The target is a bacterial oxidoreductase of the short-chain dehydrogenase/reductase (SDR) family, possibly a single domain of the full protein. The site is a largely hydrophobic surface of helices and strands, bordered by polar loops.

Target sequence: FDLFNKADMVADPGETAYALTKAAIVGLTKSLAVEYAQSGIRVNAICPGYVRTPMAESIARQSNPEDPESVLTEMAKAIPMRRLADPLEVGELAAFLASDESSYLTGTQNVIDGGSTLPETVSVGI

The starting design is an 83-residue minibinder: PPYPGLSPEEILAFIAEYLRQVGDLMLERLERRGIDTDELRAIVRLSQEILIRAAAALPSPEARAELAGEYLVMVPRGLRRPR

Every structure and outcome here is computed, and none is measured. Substitutions are always in the binder, and each candidate is compared with its parent, the best design up to that point.

The first candidate has glutamine in place of Met74 and alanine in place of Pro76, and is computed to be unfavorable. Both sit in the binder's strand. Neither the start nor the candidate docks convincingly, so contacts cannot explain the loss.

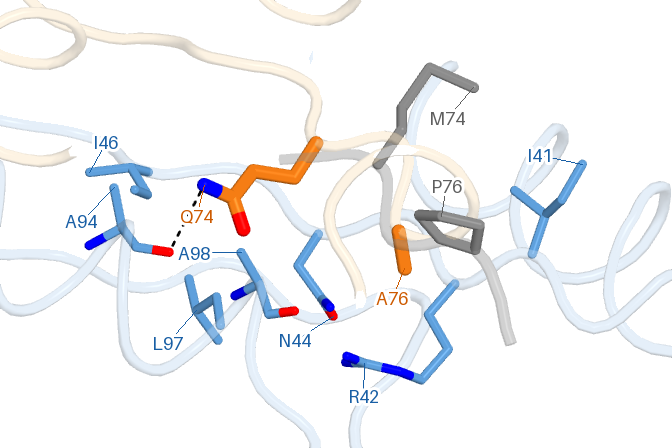
Gln74 and Ala76 near target Ile41, Arg42 and Asn44, with old side chains gray, new ones orange and target residues blue. In every panel, a dashed line is a polar contact in that particular model; the text follows the consensus of the predictions, so the two can differ.

Valine in place of Phe14, with histidine in place of Glu66, leaves predicted affinity about the same. These changes trim the first helix and remove a charge from the third, and the placement stays uncertain.

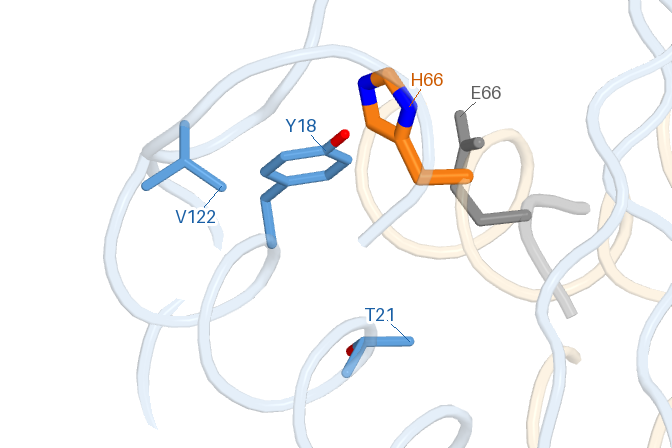
Histidine in place of Glu66, with target Tyr18, Thr21 and Val122.

Phenylalanine in place of Glu66 and lysine in place of Arg80 are together computed to be neutral. The new helix aromatic and the conservative loop change leave the binder without a settled position.

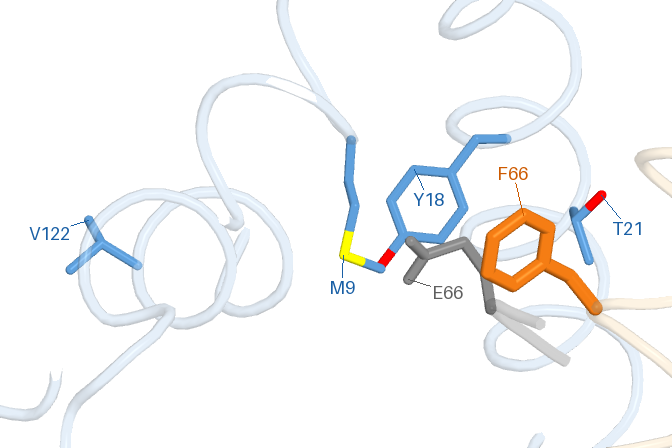
Phenylalanine in place of Glu66, with target Met9, Tyr18 and Thr21.

Arginine in place of Leu30, with glycine in place of Ala63, gives a predicted loss. Glycine can loosen a helix, but there is no reliable complex in which to check that.

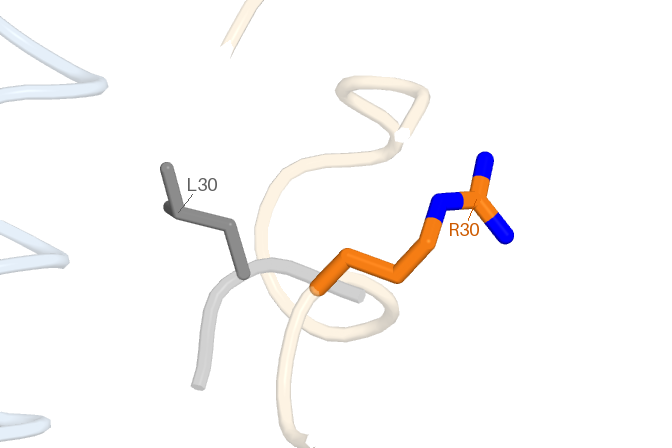
Arginine in place of Leu30, the old binder overlaid on the new pose, with no target residue close enough to draw.

Methionine in place of Ser60 and tyrosine in place of Arg77 are predicted to impair binding. Both make loops more hydrophobic, with no interpretable contacts before or after.

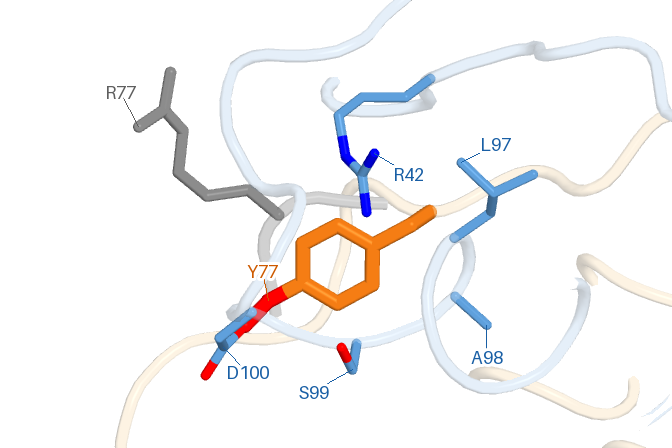
Tyrosine in place of Arg77 near target Arg42 and Asp100, the old binder overlaid on the new pose.

With isoleucine in place of Leu30 and phenylalanine in place of Val75, predicted affinity is lower. The first helix gains a β-branched residue and the strand a bulky one; the docking remains unresolved.

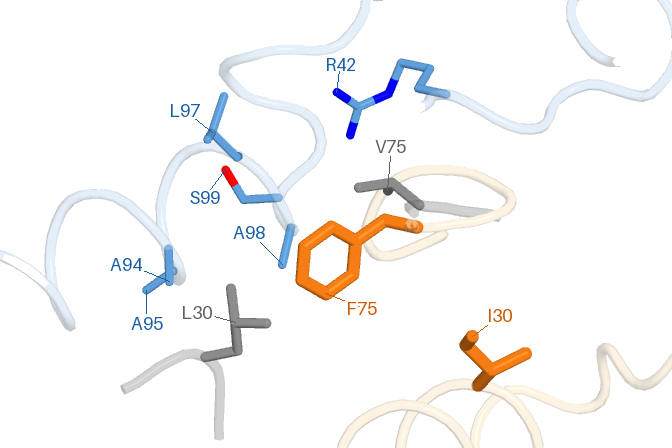
Phe75 and Ile30, with target Arg42, Ala95 and Ala98.

Asparagine in place of Gly69, with threonine in place of Val75, is computed to be unfavorable. These add polar groups to a loop and the strand, again without a trustworthy interface to read.

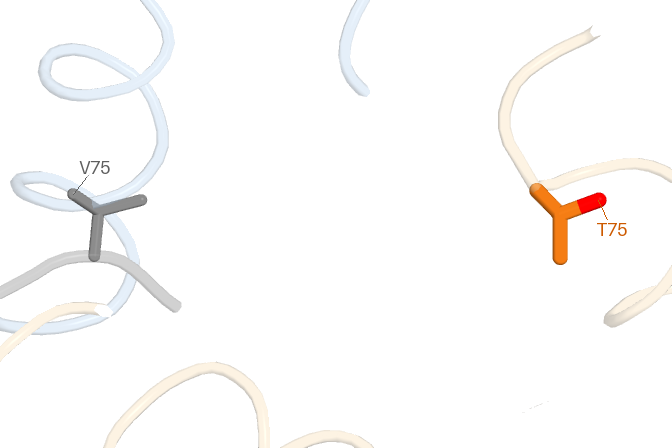
Threonine in place of Val75, the old binder overlaid on the new pose, with no target residue near enough to show.

Isoleucine in place of Val22 and leucine in place of Ala54 bring a large predicted gain, and this candidate becomes the parent. A defined complex now appears. Ile22, in the first helix, rests on target Pro87 and Val90, while Leu54, in the second, meets target Ala24. Larger aliphatic side chains plausibly fill space against these nonpolar patches, though neither can take the credit alone.

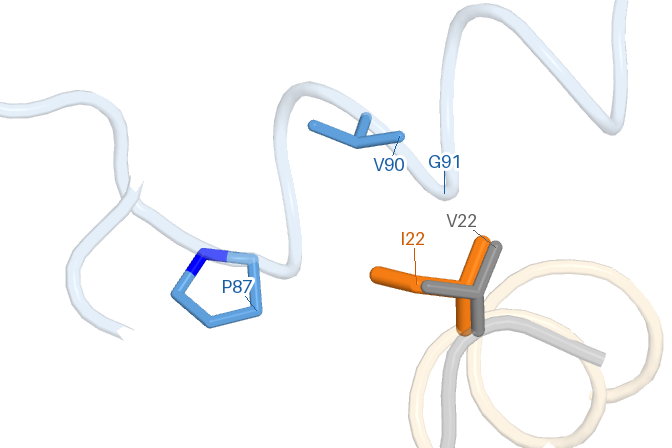
Isoleucine in place of Val22, with target Pro87, Val90 and Gly91.

Glutamate in place of both Gln21 and Leu25 is predicted to impair binding severely. In the parent, both first-helix residues lie against target Pro87, and Leu25 also covers target Leu88. The defined pose disappears, probably because carboxylates are costly to bury there.

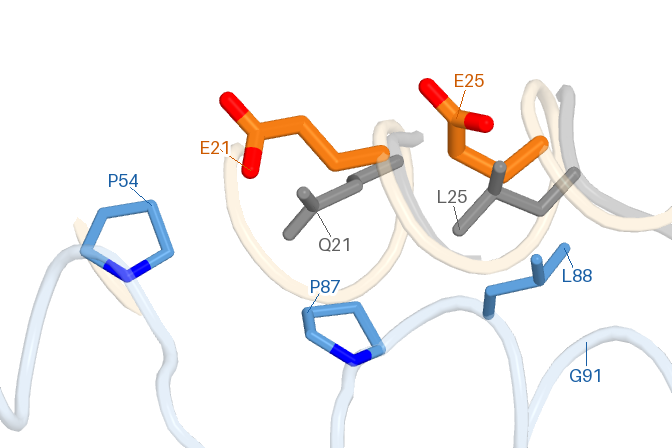
Glu21 and Glu25 near target Pro87 and Leu88, the variant overlaid on the earlier pose.

Phenylalanine in place of Met26, with arginine in place of Leu79, produces a large predicted loss. Met26 fits against target Ala94 and Ala95, whereas loop residue Leu79 only grazes target Ala98, Ser99 and Asp100. The docking becomes uncertain. A rigid ring may not fit where methionine can flex, but the arginine could also contribute.

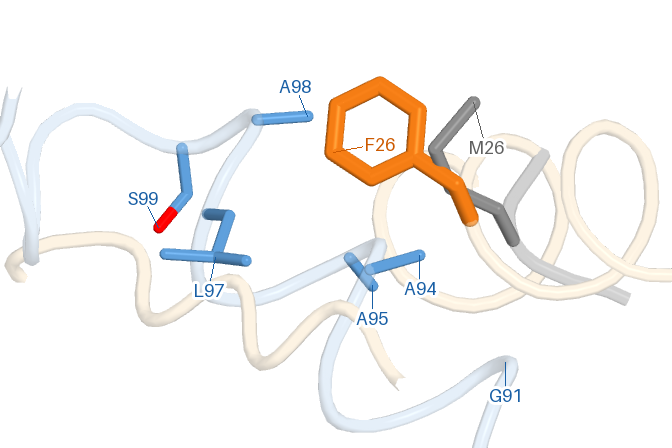
Phenylalanine in place of Met26 near target Ala94 and Ala95, the variant overlaid on the earlier pose.

For alanine in place of Leu25 and serine in place of Ile35, predicted affinity is far lower, with no dependable placement. Ile35, in a loop, only brushes target Ser99, so removing Leu25 from target Pro87 and Leu88 is the likelier cause. Both replacements tried at 25 give up hydrophobic bulk.

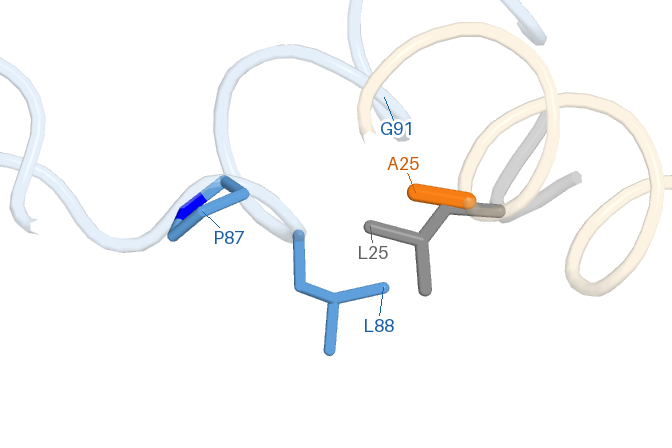
Alanine in place of Leu25, with target Pro87, Leu88 and Gly91.

Glutamate in place of Arg77 and arginine in place of Gly78 are computed to be strongly favorable, and both are carried forward. Loop position 77 keeps its backbone hydrogen bond to target Gly40 and now also nestles against it. Gly78 skims target Arg42 and Asp100, while Arg78 finds no consistent partner. Reversing a charge near target Arg42 may help, but the contacts hardly explain so large a gain.

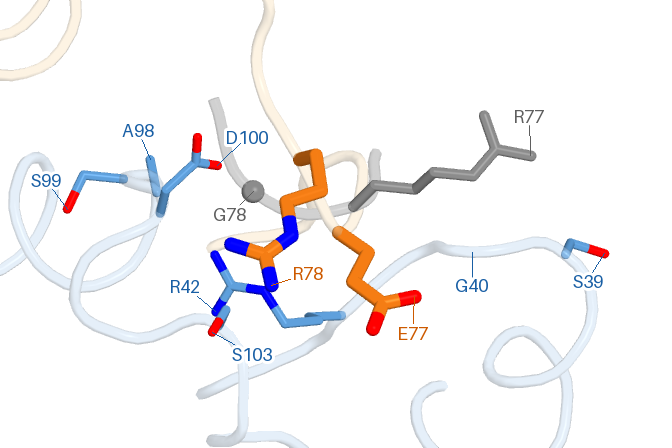
Glu77 and Arg78, with target Gly40, Arg42 and Asp100.

Aspartate in place of Glu70, with alanine in place of Val75, is predicted to improve binding and makes the new parent. Loop position 70 retains its salt bridge to target Lys22 and contact with target Ile25, but leaves target Cys47. Position 75 keeps its backbone pairing with target Arg42 and contact with target Ala98, giving up its packing against Arg42. Shorter side chains may let the helices settle: binder Tyr18, Arg29 and Ile50 now reach target Pro54, Ala95 and Leu32, respectively.

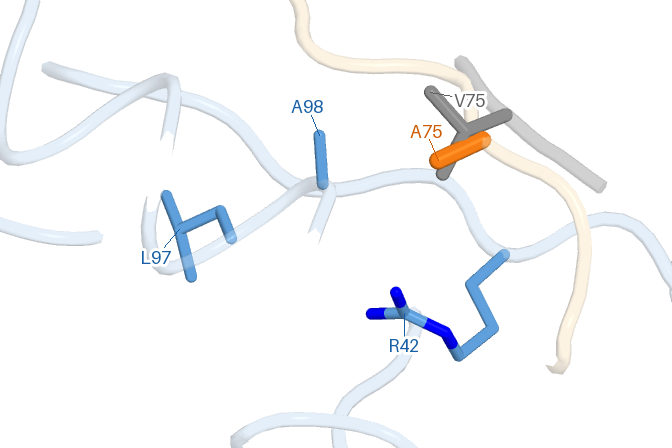
Alanine in place of Val75, with target Arg42, Leu97 and Ala98.

Lysine in place of both Glu66 and Ala75 is a large predicted loss. In the parent, Glu66 lies against target Tyr18 and Thr21 and forms a backbone-mediated hydrogen bond with target Lys22, while Ala75 pairs with target Arg42. No convincing complex survives, perhaps because each lysine lands near an existing positive charge.

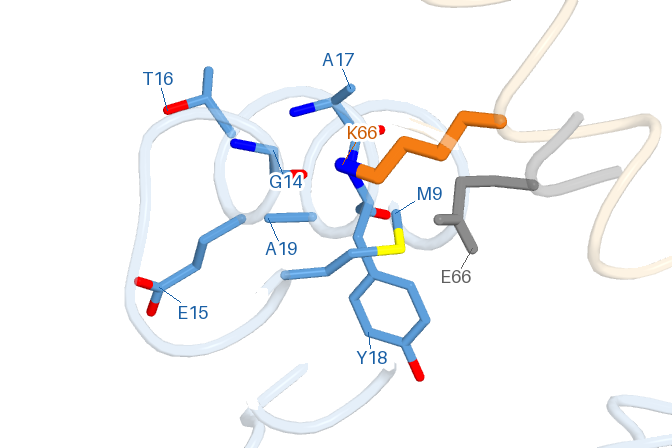
Lysine in place of Glu66 near target Ala17 and Tyr18, the variant overlaid on the earlier pose.

Arginine in place of Glu66, with phenylalanine in place of Tyr71, is computed to be strongly unfavorable. Arg66 keeps target Tyr18 but loses Thr21 and Lys22, and binder Leu6, Ile11 and Phe14 lose contacts around target Pro54 and Met55. Phe71 preserves the strand's pairing with target Ile46 and adds contact with target Ala94. The positive charge at 66 is therefore the stronger suspect, although it is not tested alone.

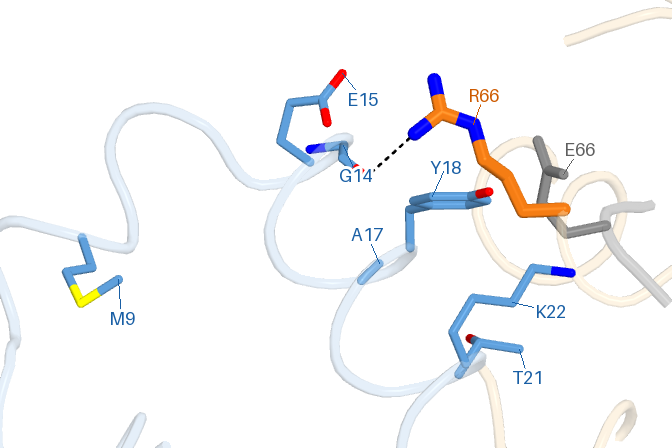
Arginine in place of Glu66, with target Tyr18, Thr21 and Lys22.

Leucine in place of Ile43 and methionine in place of Leu58 yield a predicted gain, and both are kept. In the second helix, a glancing contact with target Ile41 becomes real packing. Loop residue Met58 touches target Thr21 lightly, as leucine does, and also grazes target Ala24. Binder Leu40, Asp70 and Leu72 pick up target Ala98, Cys47 and Ala45, respectively, suggesting a snugger overall fit.

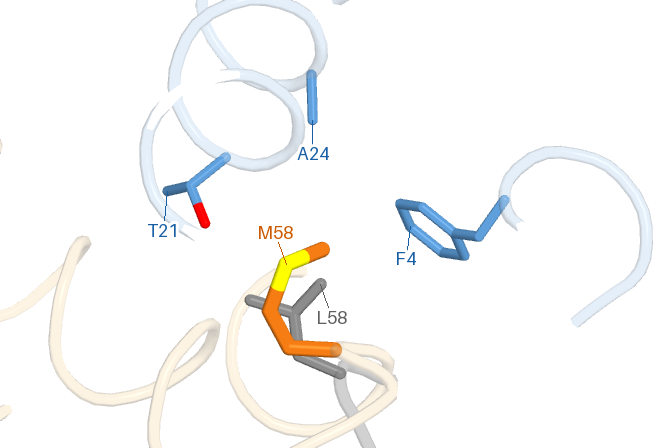
Methionine in place of Leu58, with target Phe4, Thr21 and Ala24.

With alanine in place of Ile22 and leucine in place of Arg78, predicted affinity is lower. Ala22 no longer reaches target Pro87 and Val90, while position 78 trades faint contacts with target Asp100 and Ser103 for firmer contact with Asp100. The first helix seems to shift: binder Arg33 gains a salt bridge to target Glu92, but binder Leu6 and Ile11 leave target Met55. The lost hydrophobic packing may outweigh the additions.

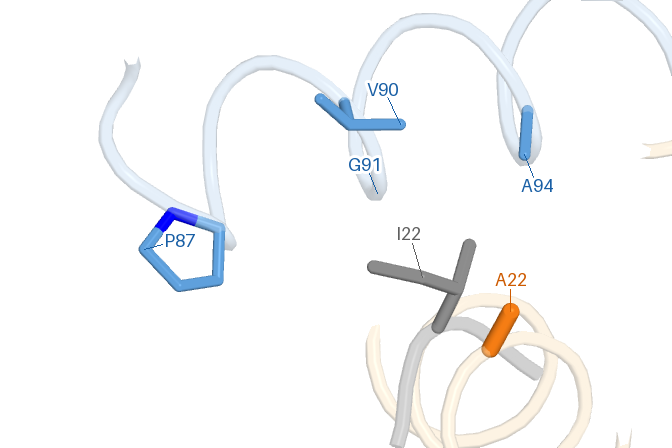
Alanine in place of Ile22, with target Pro87, Val90 and Ala94.

Glutamate in place of both Tyr71 and Leu79 is predicted to impair binding sharply. Tyr71 pairs with target Ile46 and covers it and target Ala94, while Leu79 has a backbone hydrogen bond to target Asp100. The binder loses its defined position, plausibly because one carboxylate faces a nonpolar patch and the other an acid.

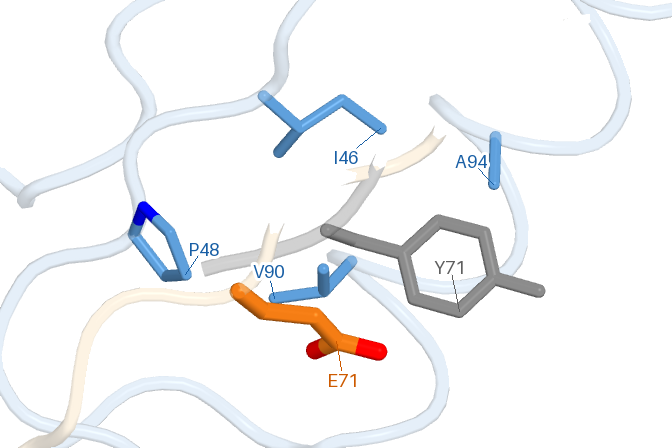
Glutamate in place of Tyr71, with target Ile46, Pro48 and Ala94.

The best design overall is thus the candidate that introduces Leu43 and Met58, which also carries Ile22, Leu54, Asp70, Ala75, Glu77 and Arg78. Its modelled interface is confident, and its predicted affinity is far higher than the start's.

Final sequence: PPYPGLSPEEILAFIAEYLRQIGDLMLERLERRGIDTDELRALVRLSQEILIRLAAAMPSPEARAELAGDYLVMAPERLRRPR

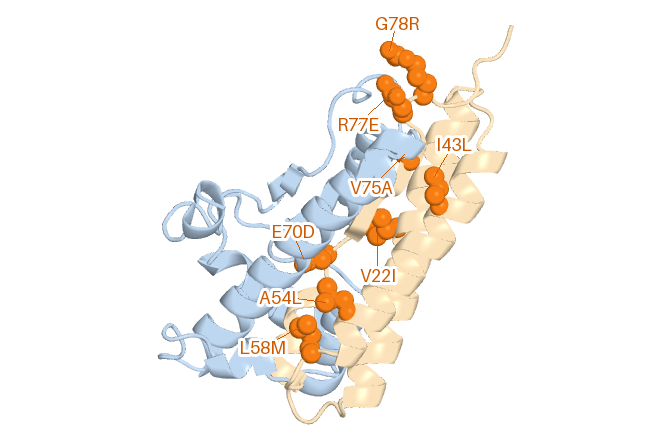
The final complex, with the target pale blue, the binder pale orange and side chains that differ from the start as orange spheres.

Against this target, the predictions favor a paired strand flanked by hydrophobic helices. Binder residues 71, 73, 75 and 77 make backbone hydrogen bonds to target Ile46, Asn44, Arg42 and Gly40, with an aromatic at 71 and a small side chain at 75. The first helix supplies Ile22 and Leu25 for the patch around target Pro87, and flexible Met26 for target Ala94 and Ala95. Binder Leu6, Ile11 and Phe14 cover target Met55, and aliphatic residues at 43, 50 and 54 meet target Ile41, Leu32 and Ile25. The favored design is acidic at 66, 70 and 77, while its Arg29 and Arg33 form salt bridges with target Glu92 and Glu101.

The predictions argue against shrinking 22 or 25, burying acids at 21, 25 or 71, a rigid ring at 26, and positive charge at 66 or 75. Since the substitutions all come in pairs, each single-position preference remains an inference.